# Tuning a minibinder against dTDP-4-dehydrorhamnose reductase

The target is dTDP-4-dehydrorhamnose reductase, an enzyme of rhamnose biosynthesis, here from a bacterium of the Terrabacteria group. Its site for our 74-residue helical minibinder spans helices, loops and strands, mixing hydrophobic patches with polar groups and many arginines.

Target sequence: MKILLLGASGYVGGALWQSLSARHTVVGTCSRRAVPGLVTVDLRDEAALCALLGQGFDLVIHAAGLVDLASAEAQPALAHALNVRSVEALRTAVRDTPTKILLLSSDNVFDGTGEVYTEEDPRSPVNVYGRTKCAAEDALLGPGGHLVVRIPLVYGRSPWADRFMARFSGPVTQAQTDVVCAPVYLPSLAPALEELWDRQGLLHFAGAEVVTRFALMSRVAEALRLPTRVVPVRNDDVFASPRRPKRLVLRSVHHGFLGPDVAAALADMASGSTEETT

Starting binder: MEEQIRAIFKKYLETGDMQQALHDFASLNGELIADEGITTEELLREMKRINEEEYDSKDVEKIVQAYRLAADGY

Computed backbone of the complex, before any changes:
Amino acid sequence: MKILLLGASGYVGGALWQSLSARHTVVGTCSRRAVPGLVTVDLRDEAALCALLGQGFDLVIHAAGLVDLASAEAQPALAHALNVRSVEALRTAVRDTPTKILLLSSDNVFDGTGEVYTEEDPRSPVNVYGRTKCAAEDALLGPGGHLVVRIPLVYGRSPWADRFMARFSGPVTQAQTDVVCAPVYLPSLAPALEELWDRQGLLHFAGAEVVTRFALMSRVAEALRLPTRVVPVRNDDVFASPRRPKRLVLRSVHHGFLGPDVAAALADMASGSTEETT
Amino acid sequence: MEEQIRAIFKKYLETGDMQQALHDFASLNGELIADEGITTEELLREMKRINEEEYDSKDVEKIVQAYRLAADGY
């Protein structure tokens, strides 16, 4: 396939770029700071996005945007431009073409009061980030055969912008005991998208195992023999804003495909197989 | 970015207002990501470096740690 990967310089996008480029022709983007091998584009520049799509692609993967909850909450207009307007611009630019859009959405479209969320559950966002993802989904879903994949927290190594492993760079790191999901092991994401991207509409993709943030971080530190001490905190003791949904367990009613459990992911991380990504 | 980080640290040390400091760092981070392609991790590294070199302050370290949780969702 010929793929346009928006956000290839990011944590998720970097791993997708590295994995998919081995099997496909991938044009990856970064924002205004040049990265070797990536095309610079500002997602707010709709004309530039349209011109880029003029090269012709089979698939556009939208893995870009303002993805951190705190920044979206502090900058709602910026979050809307990057997360919503960029998707609207893509939809318009590929209208009347065979190009398909795959949007990576989020479990933050839910309020976290349920035990499990499927594609059939109504959305209930409680923060700006979640609201922008709902709006991006709305811009894309419907006629046109496009795909939205909602994913939870992602963990593991990335070739650059590796915010996950950076949590272990000091002697101490904090992790919440009251925030729960079924996290996705990042190296499993590109293969999962390849399995799913012939589908259309709305899909969930999650890992097999439900864990707290504290349990995940603690098990990583132990499995990799890291000296970092993982300190428990409660989310409610740290944040007044943004609101963070506490339990976001995604499952699918459309497919039975799950990412690996934490034990399998840690075995992979401990093998050193990801050292090639940096 | 260094001047903006220092301004936020100075304001925090003067006011003790952690929520305002988190908002200010979150707003700065959003602008850096959008306009300069700077990652959240790069901002966090600079915050740590500036505290270690210029403030050596446990109060400033508290805001760095709180921001890390706010930014990454951890």

All structures and binding effects described here are computed, not measured. Each design is made from the best one so far, called the baseline, and compared with it.

## The C-terminus and the contact helices

The first design is Y74W. The binder's terminal Tyr74 lies against target Leu153, Arg167 and Arg213, while its backbone hydrogen-bonds to Gln176. With tryptophan the design is predicted to bind about as well, so the baseline keeps tyrosine. The indole retains those contacts and reaches target Phe164 and Met217, and the backbone adds a bond to Arg244. Covering more hydrophobic surface here apparently buys little.

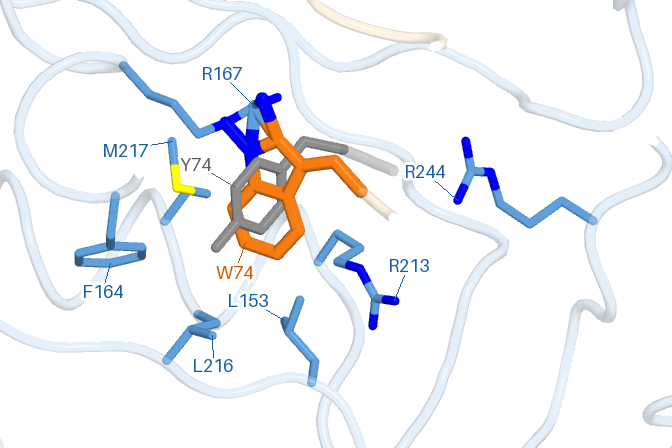
Y74W, with the old side chain in gray, the new one in orange and target residues, including Leu153, Phe164, Arg213 and Met217, in blue. Here and below, any dashes link polar atoms that lie close in one sampled model; the discussion ignores those that don't recur across predictions.

Next comes A34Q+G73Q. Binder Ala34, on helix 2, touches target Leu78 and bonds through its backbone to Arg44; the backbone of binder Gly73 bonds to target Gln176, Arg213 and Arg244. The pair is predicted to bind far worse and is dropped. Gln34 keeps the alanine's contacts, but Gln73 trades the glycine's bonds for contacts with target Val67, Arg163 and Tyr129, and helix 2 loosens its hold on target Ala74 and Gln75. The tail may need glycine's conformational freedom, although either mutation could be responsible.

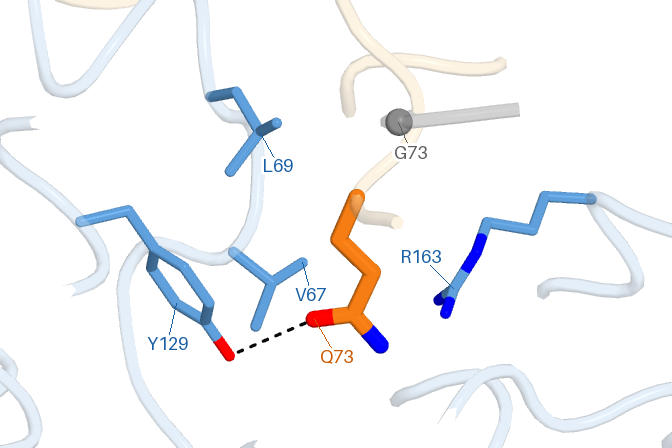
G73Q near target Val67, Tyr129 and Arg163, with the old binder laid onto the new pose.

R68H+L69F alters helix 4. Binder Arg68 rests against target Arg167 despite their like charges, and binder Leu69 sits among target Gln174, Val238 and Phe239. This design is predicted to bind worse, and the baseline stands. His68 finds no lasting partner. Phe69 keeps target Gln174 and Val238 and reaches Val233, but both it and binder Ala70 lose Phe239. The lost packing probably outweighs any relief from charge repulsion.

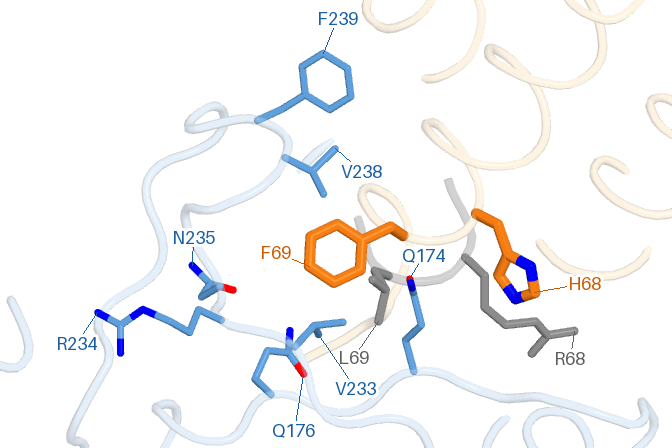
R68H+L69F with target Gln174, Val233, Val238 and Phe239.

G30A+T40I changes two lightly engaged binder residues: Gly30 grazes target Leu66, Ser71 and Leu78, and Thr40, on helix 3, just reaches target Asp68. Predicted binding is essentially unchanged, and neither mutation is kept. Ala30 settles against target Leu66, Ser71 and Gln75, while Ile40 only brushes Arg163. There seems to be room for a methyl group at position 30, without an evident reward.

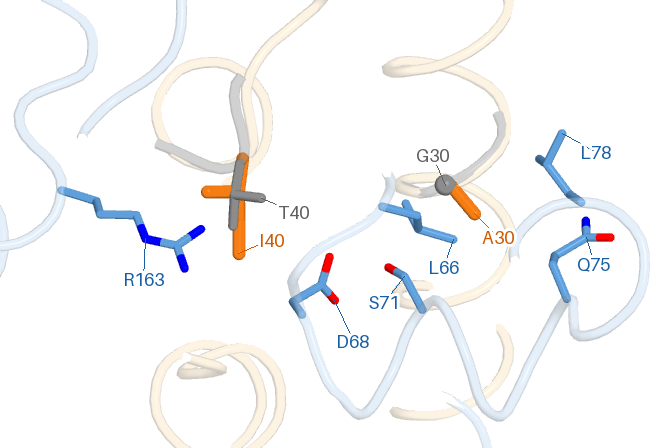
G30A+T40I with target Leu66, Asp68, Ser71, Gln75 and Arg163.

## The connecting loop and helix packing

In G37D the mutated residue is binder Gly37, in the loop after helix 2, which skims target Ser31 and Arg33. The aspartate design is predicted to bind worse, so glycine stays. Asp37 presses against target Ser31, Arg32 and Arg33 and bonds to the Arg33 backbone, yet forms no salt bridge. Desolvating a carboxylate, or restricting the loop, may cost more than these contacts return.

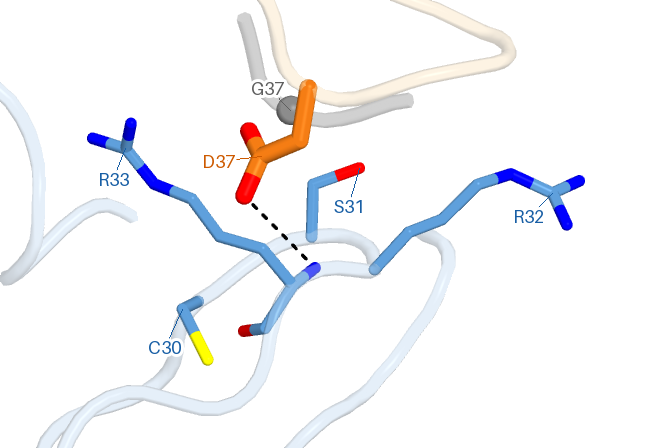
G37D beside target Ser31, Arg32 and Arg33.

I33V+L69V shortens binder Ile33, which contacts target Leu66, and binder Leu69, in the patch formed by target Gln174, Val238 and Phe239. It is predicted to bind worse and is set aside. Val33 still reaches target Leu66, whereas Val69 loses Phe239. That echoes the phenylalanine variant and suggests leucine fits this patch better, though neither design changes position 69 alone.

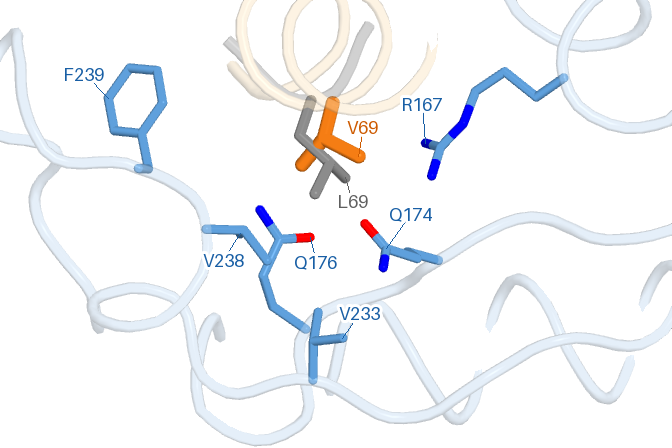
L69V with target Gln174, Val238 and Phe239.

A26Q+E31Y falls on helix 2. Binder Ala26 lies against target Ala70 with its backbone bonded to Ser71, and binder Glu31 hydrogen-bonds to target Gln75. The result is predicted to bind far worse, leaving the baseline in place. Gln26 still touches target Ala70 but loses the Ser71 bond, and Tyr31 hardly reaches Gln75. Binder His23 and Ser27 also let go of target Ala74 and Gln75, respectively. Added bulk at one or both positions likely keeps the helix from seating.

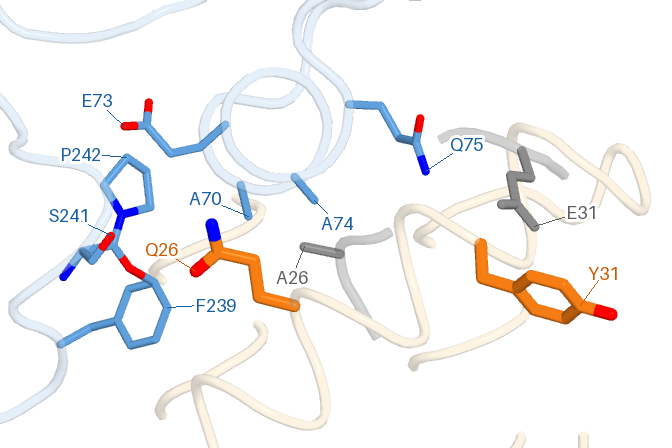
A26Q+E31Y with target Ala70, Ala74 and Gln75.

G37E places a longer acid where binder Gly37 lightly touches target Ser31 and Arg33. It is predicted to bind worse and is not retained. Glu37 hydrogen-bonds to target Ser9 and the backbone from Ser31 to Arg33, while binder Asn29 loses its bond to target Ser71. The richer local contacts do not explain the outcome; as with aspartate, buried charge or the loss of glycine may be the cost.

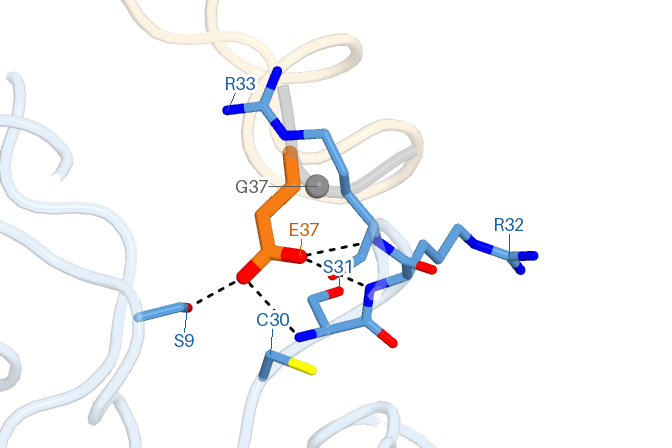
G37E with target Ser9, Ser31, Arg32 and Arg33.

A34T changes only binder Ala34, with its methyl on target Leu78 and its backbone bonded to Arg44. The threonine design is predicted to bind far worse, and alanine remains. Thr34 makes only glancing contact with target Arg32, Arg44 and Leu78. Binder Ser27 and Glu31 lose side-chain bonds to target Gln75, and binder Asp35 loses its backbone bond to target Arg32. A beta-branched residue probably cannot fit this close approach without displacing its neighbours.

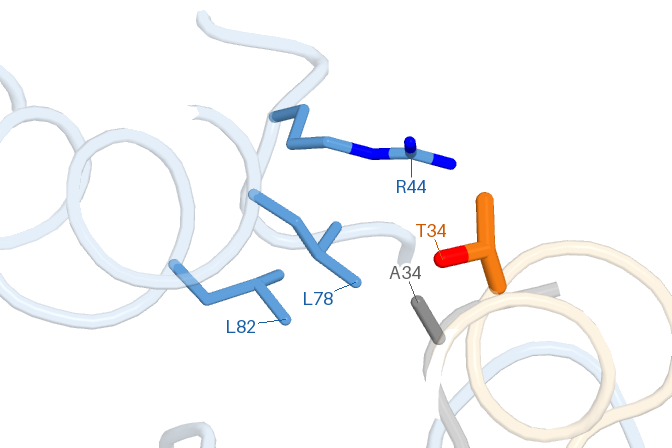
A34T facing target Arg44, Leu78 and Leu82.

## The tail and the face of helix 2

I33A+Y74Q replaces binder Ile33, on target Leu66, and binder Tyr74, against target Leu153, Arg167 and Arg213. This design is predicted to bind better and becomes the baseline, carrying both mutations forward. Ala33 merely grazes target Ser31. Gln74 finds different partners, hydrogen-bonding to target Ser106 and Tyr129 and the backbone of Ile151 and Pro152. Binder Gln19 also gains bonds to the target backbone at Val238 and Ala240. An amide both donates and accepts hydrogen bonds, which plausibly suits the polar pocket around target Ser106, but trimming position 33 may contribute too.

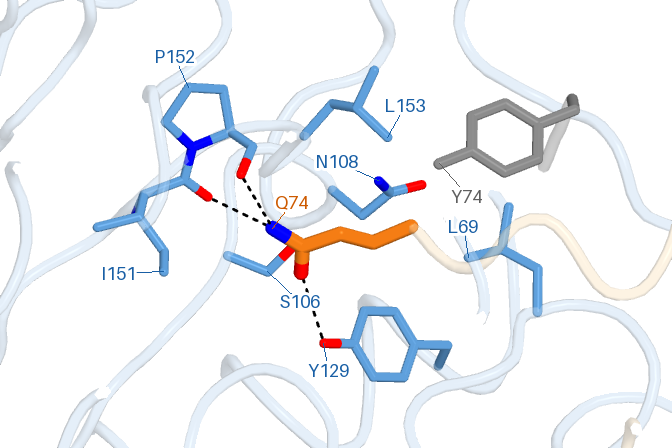
Y74Q with target Ser106, Tyr129, Ile151 and Pro152, with the old binder laid onto the new pose.

D72E+Q74N lengthens binder Asp72, which forms salt bridges with target Arg167 and Arg213, and shortens binder Gln74 in the Ser106 pocket. The combination is predicted to bind worse and is discarded. Glu72 preserves the salt bridges, but Asn74 exchanges the glutamine's network for a bond to target Asp107, and binder Gln19 loses some of its contacts. The shorter amide likely misses its partners, though a cost from Glu72 cannot be excluded.

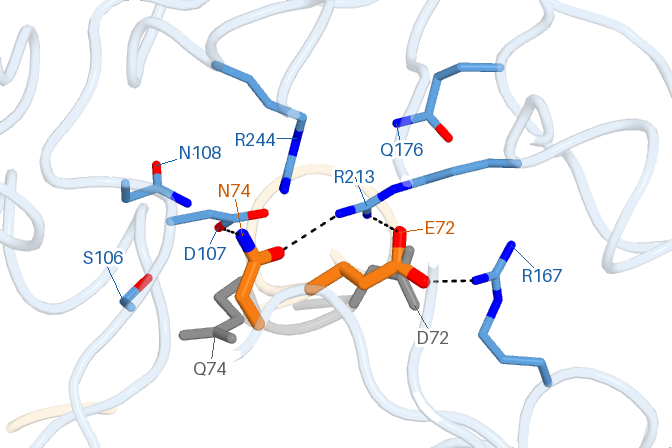
D72E+Q74N with target Ser106, Asp107, Arg167 and Arg213.

With A26R, arginine replaces the binder alanine that touches target Ala70 and bonds through its backbone to Ser71. It is predicted to bind far worse, so the baseline is unchanged. The complex cannot be modelled reliably, which leaves no contacts to interpret. Given the earlier design containing Gln26, crowding is a reasonable guess.

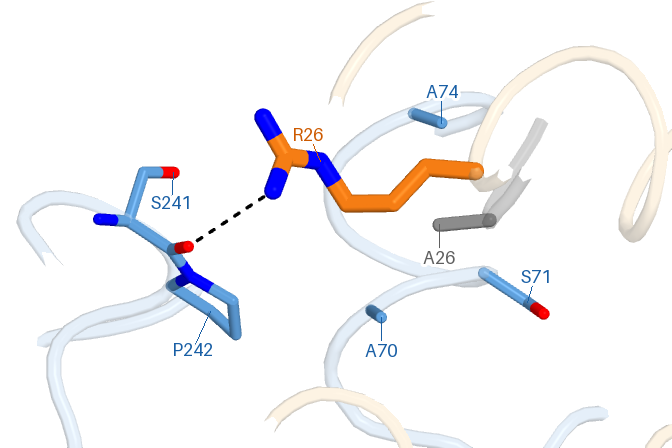
A26R with target Ala70, Ser71 and Ala74.

T39Q+Q74S pairs binder Thr39, a loop residue with no consistent target partner, with Gln74, bonded to target Ser106, Tyr129 and nearby backbone. The design is predicted to bind about as well as the baseline, which stays. Ser74 keeps the bond to target Ser106 and contact with Pro152, and Gln39 meets target Ala161. Binder Gly30, Thr40 and Gln65 gain hydrogen bonds while Gln19 loses its own. Serine may be adequate in the pocket, or gains elsewhere may mask a loss.

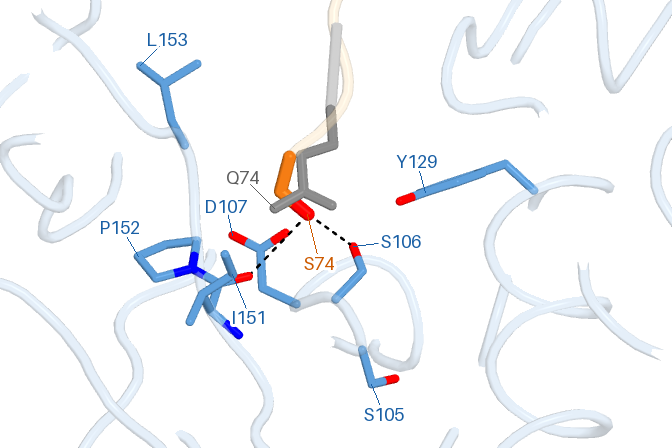
Q74S with target Ser106, Tyr129 and Pro152.

A26G removes the methyl that binder Ala26 rests on target Ala70, beside its backbone bond to Ser71. The glycine design is predicted to bind better and takes over as the baseline. Gly26 gives up that packing but keeps the bond. Binder Tyr67 now contacts target Ala70, binder Thr40 bonds to target Asp68, and binder Gln19 swaps the target backbone at Val238 for Ser241. Binder Leu69 loses target Phe239, so that contact appears dispensable here. Together with the glutamine and arginine variants, this suggests that the binder seats best with minimal bulk at position 26.

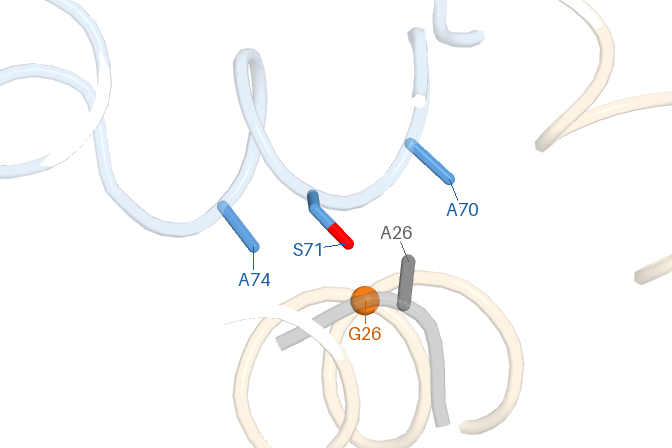
A26G beside target Ala70, Ser71 and Ala74.

A33Y+A34D enlarges binder Ala33, which skims target Ser31 and Arg32, and binder Ala34, which engages target Leu78 and Arg44. It is predicted to bind worse, and both alanines stay. Tyr33 bonds to the backbone of target Gly65 and touches Leu82. Asp34 forms a salt bridge with target Arg44 but loses the alanine's backbone bond and packing, while binder Asp35 loses its own bridge to Arg44 and its bond to Arg32. The new acid seems only to take over its neighbour's partner, though the tyrosine may share the blame.

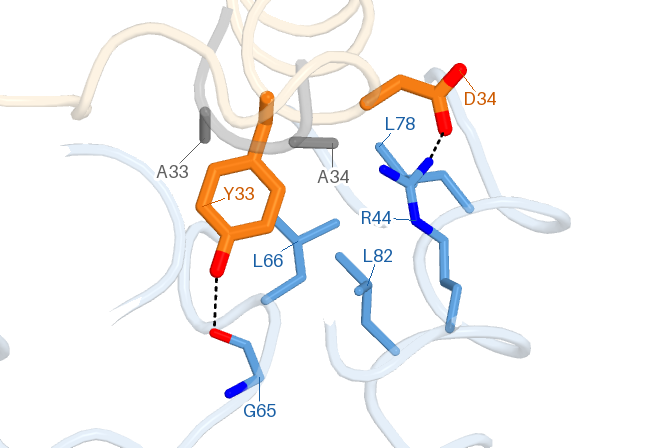
A33Y+A34D with target Arg44, Gly65, Leu78 and Leu82.

## The interface as a whole

The best design overall is A26G+I33A+Y74Q, which is predicted to bind far better than the starting binder and has a confidently modelled interface.

Final binder: MEEQIRAIFKKYLETGDMQQALHDFGSLNGELAADEGITTEELLREMKRINEEEYDSKDVEKIVQAYRLAADGQ

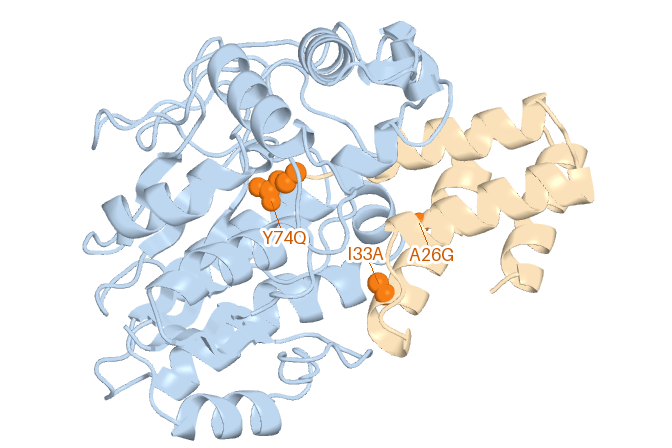
The whole final complex, with the target in pale blue, the binder in pale orange and side chains that differ from the start as orange spheres.

The predictions favor a helix 2 that lies close to the target, with glycine at binder position 26 and alanine at 34, whose backbones bond to target Ser71 and Arg44. Around them, short polar side chains carry the interface: binder Ser27 to target Gln75, Asn29 to target Asp68 and Ser71, and Asp35 to target Arg44. Alanine serves at binder position 33, although its effect is not separated from that of Gln74.

On helix 4 and the tail, the favored binder has leucine at 69 against target Gln174 and Val238, an acid at 72 for target Arg167 and Arg213, and glycine at 73. Position 74 suits a neutral polar residue that reaches target Ser106: glutamine, or possibly serine.

The predictions argue against bulk at binder position 26, larger or branched residues at 34, and acids in place of Gly37. They also disfavor replacing binder Leu69 or Gly73, though that evidence comes only from paired mutations. On this surface, preserving a close backbone fit appears to matter more than adding side-chain contacts.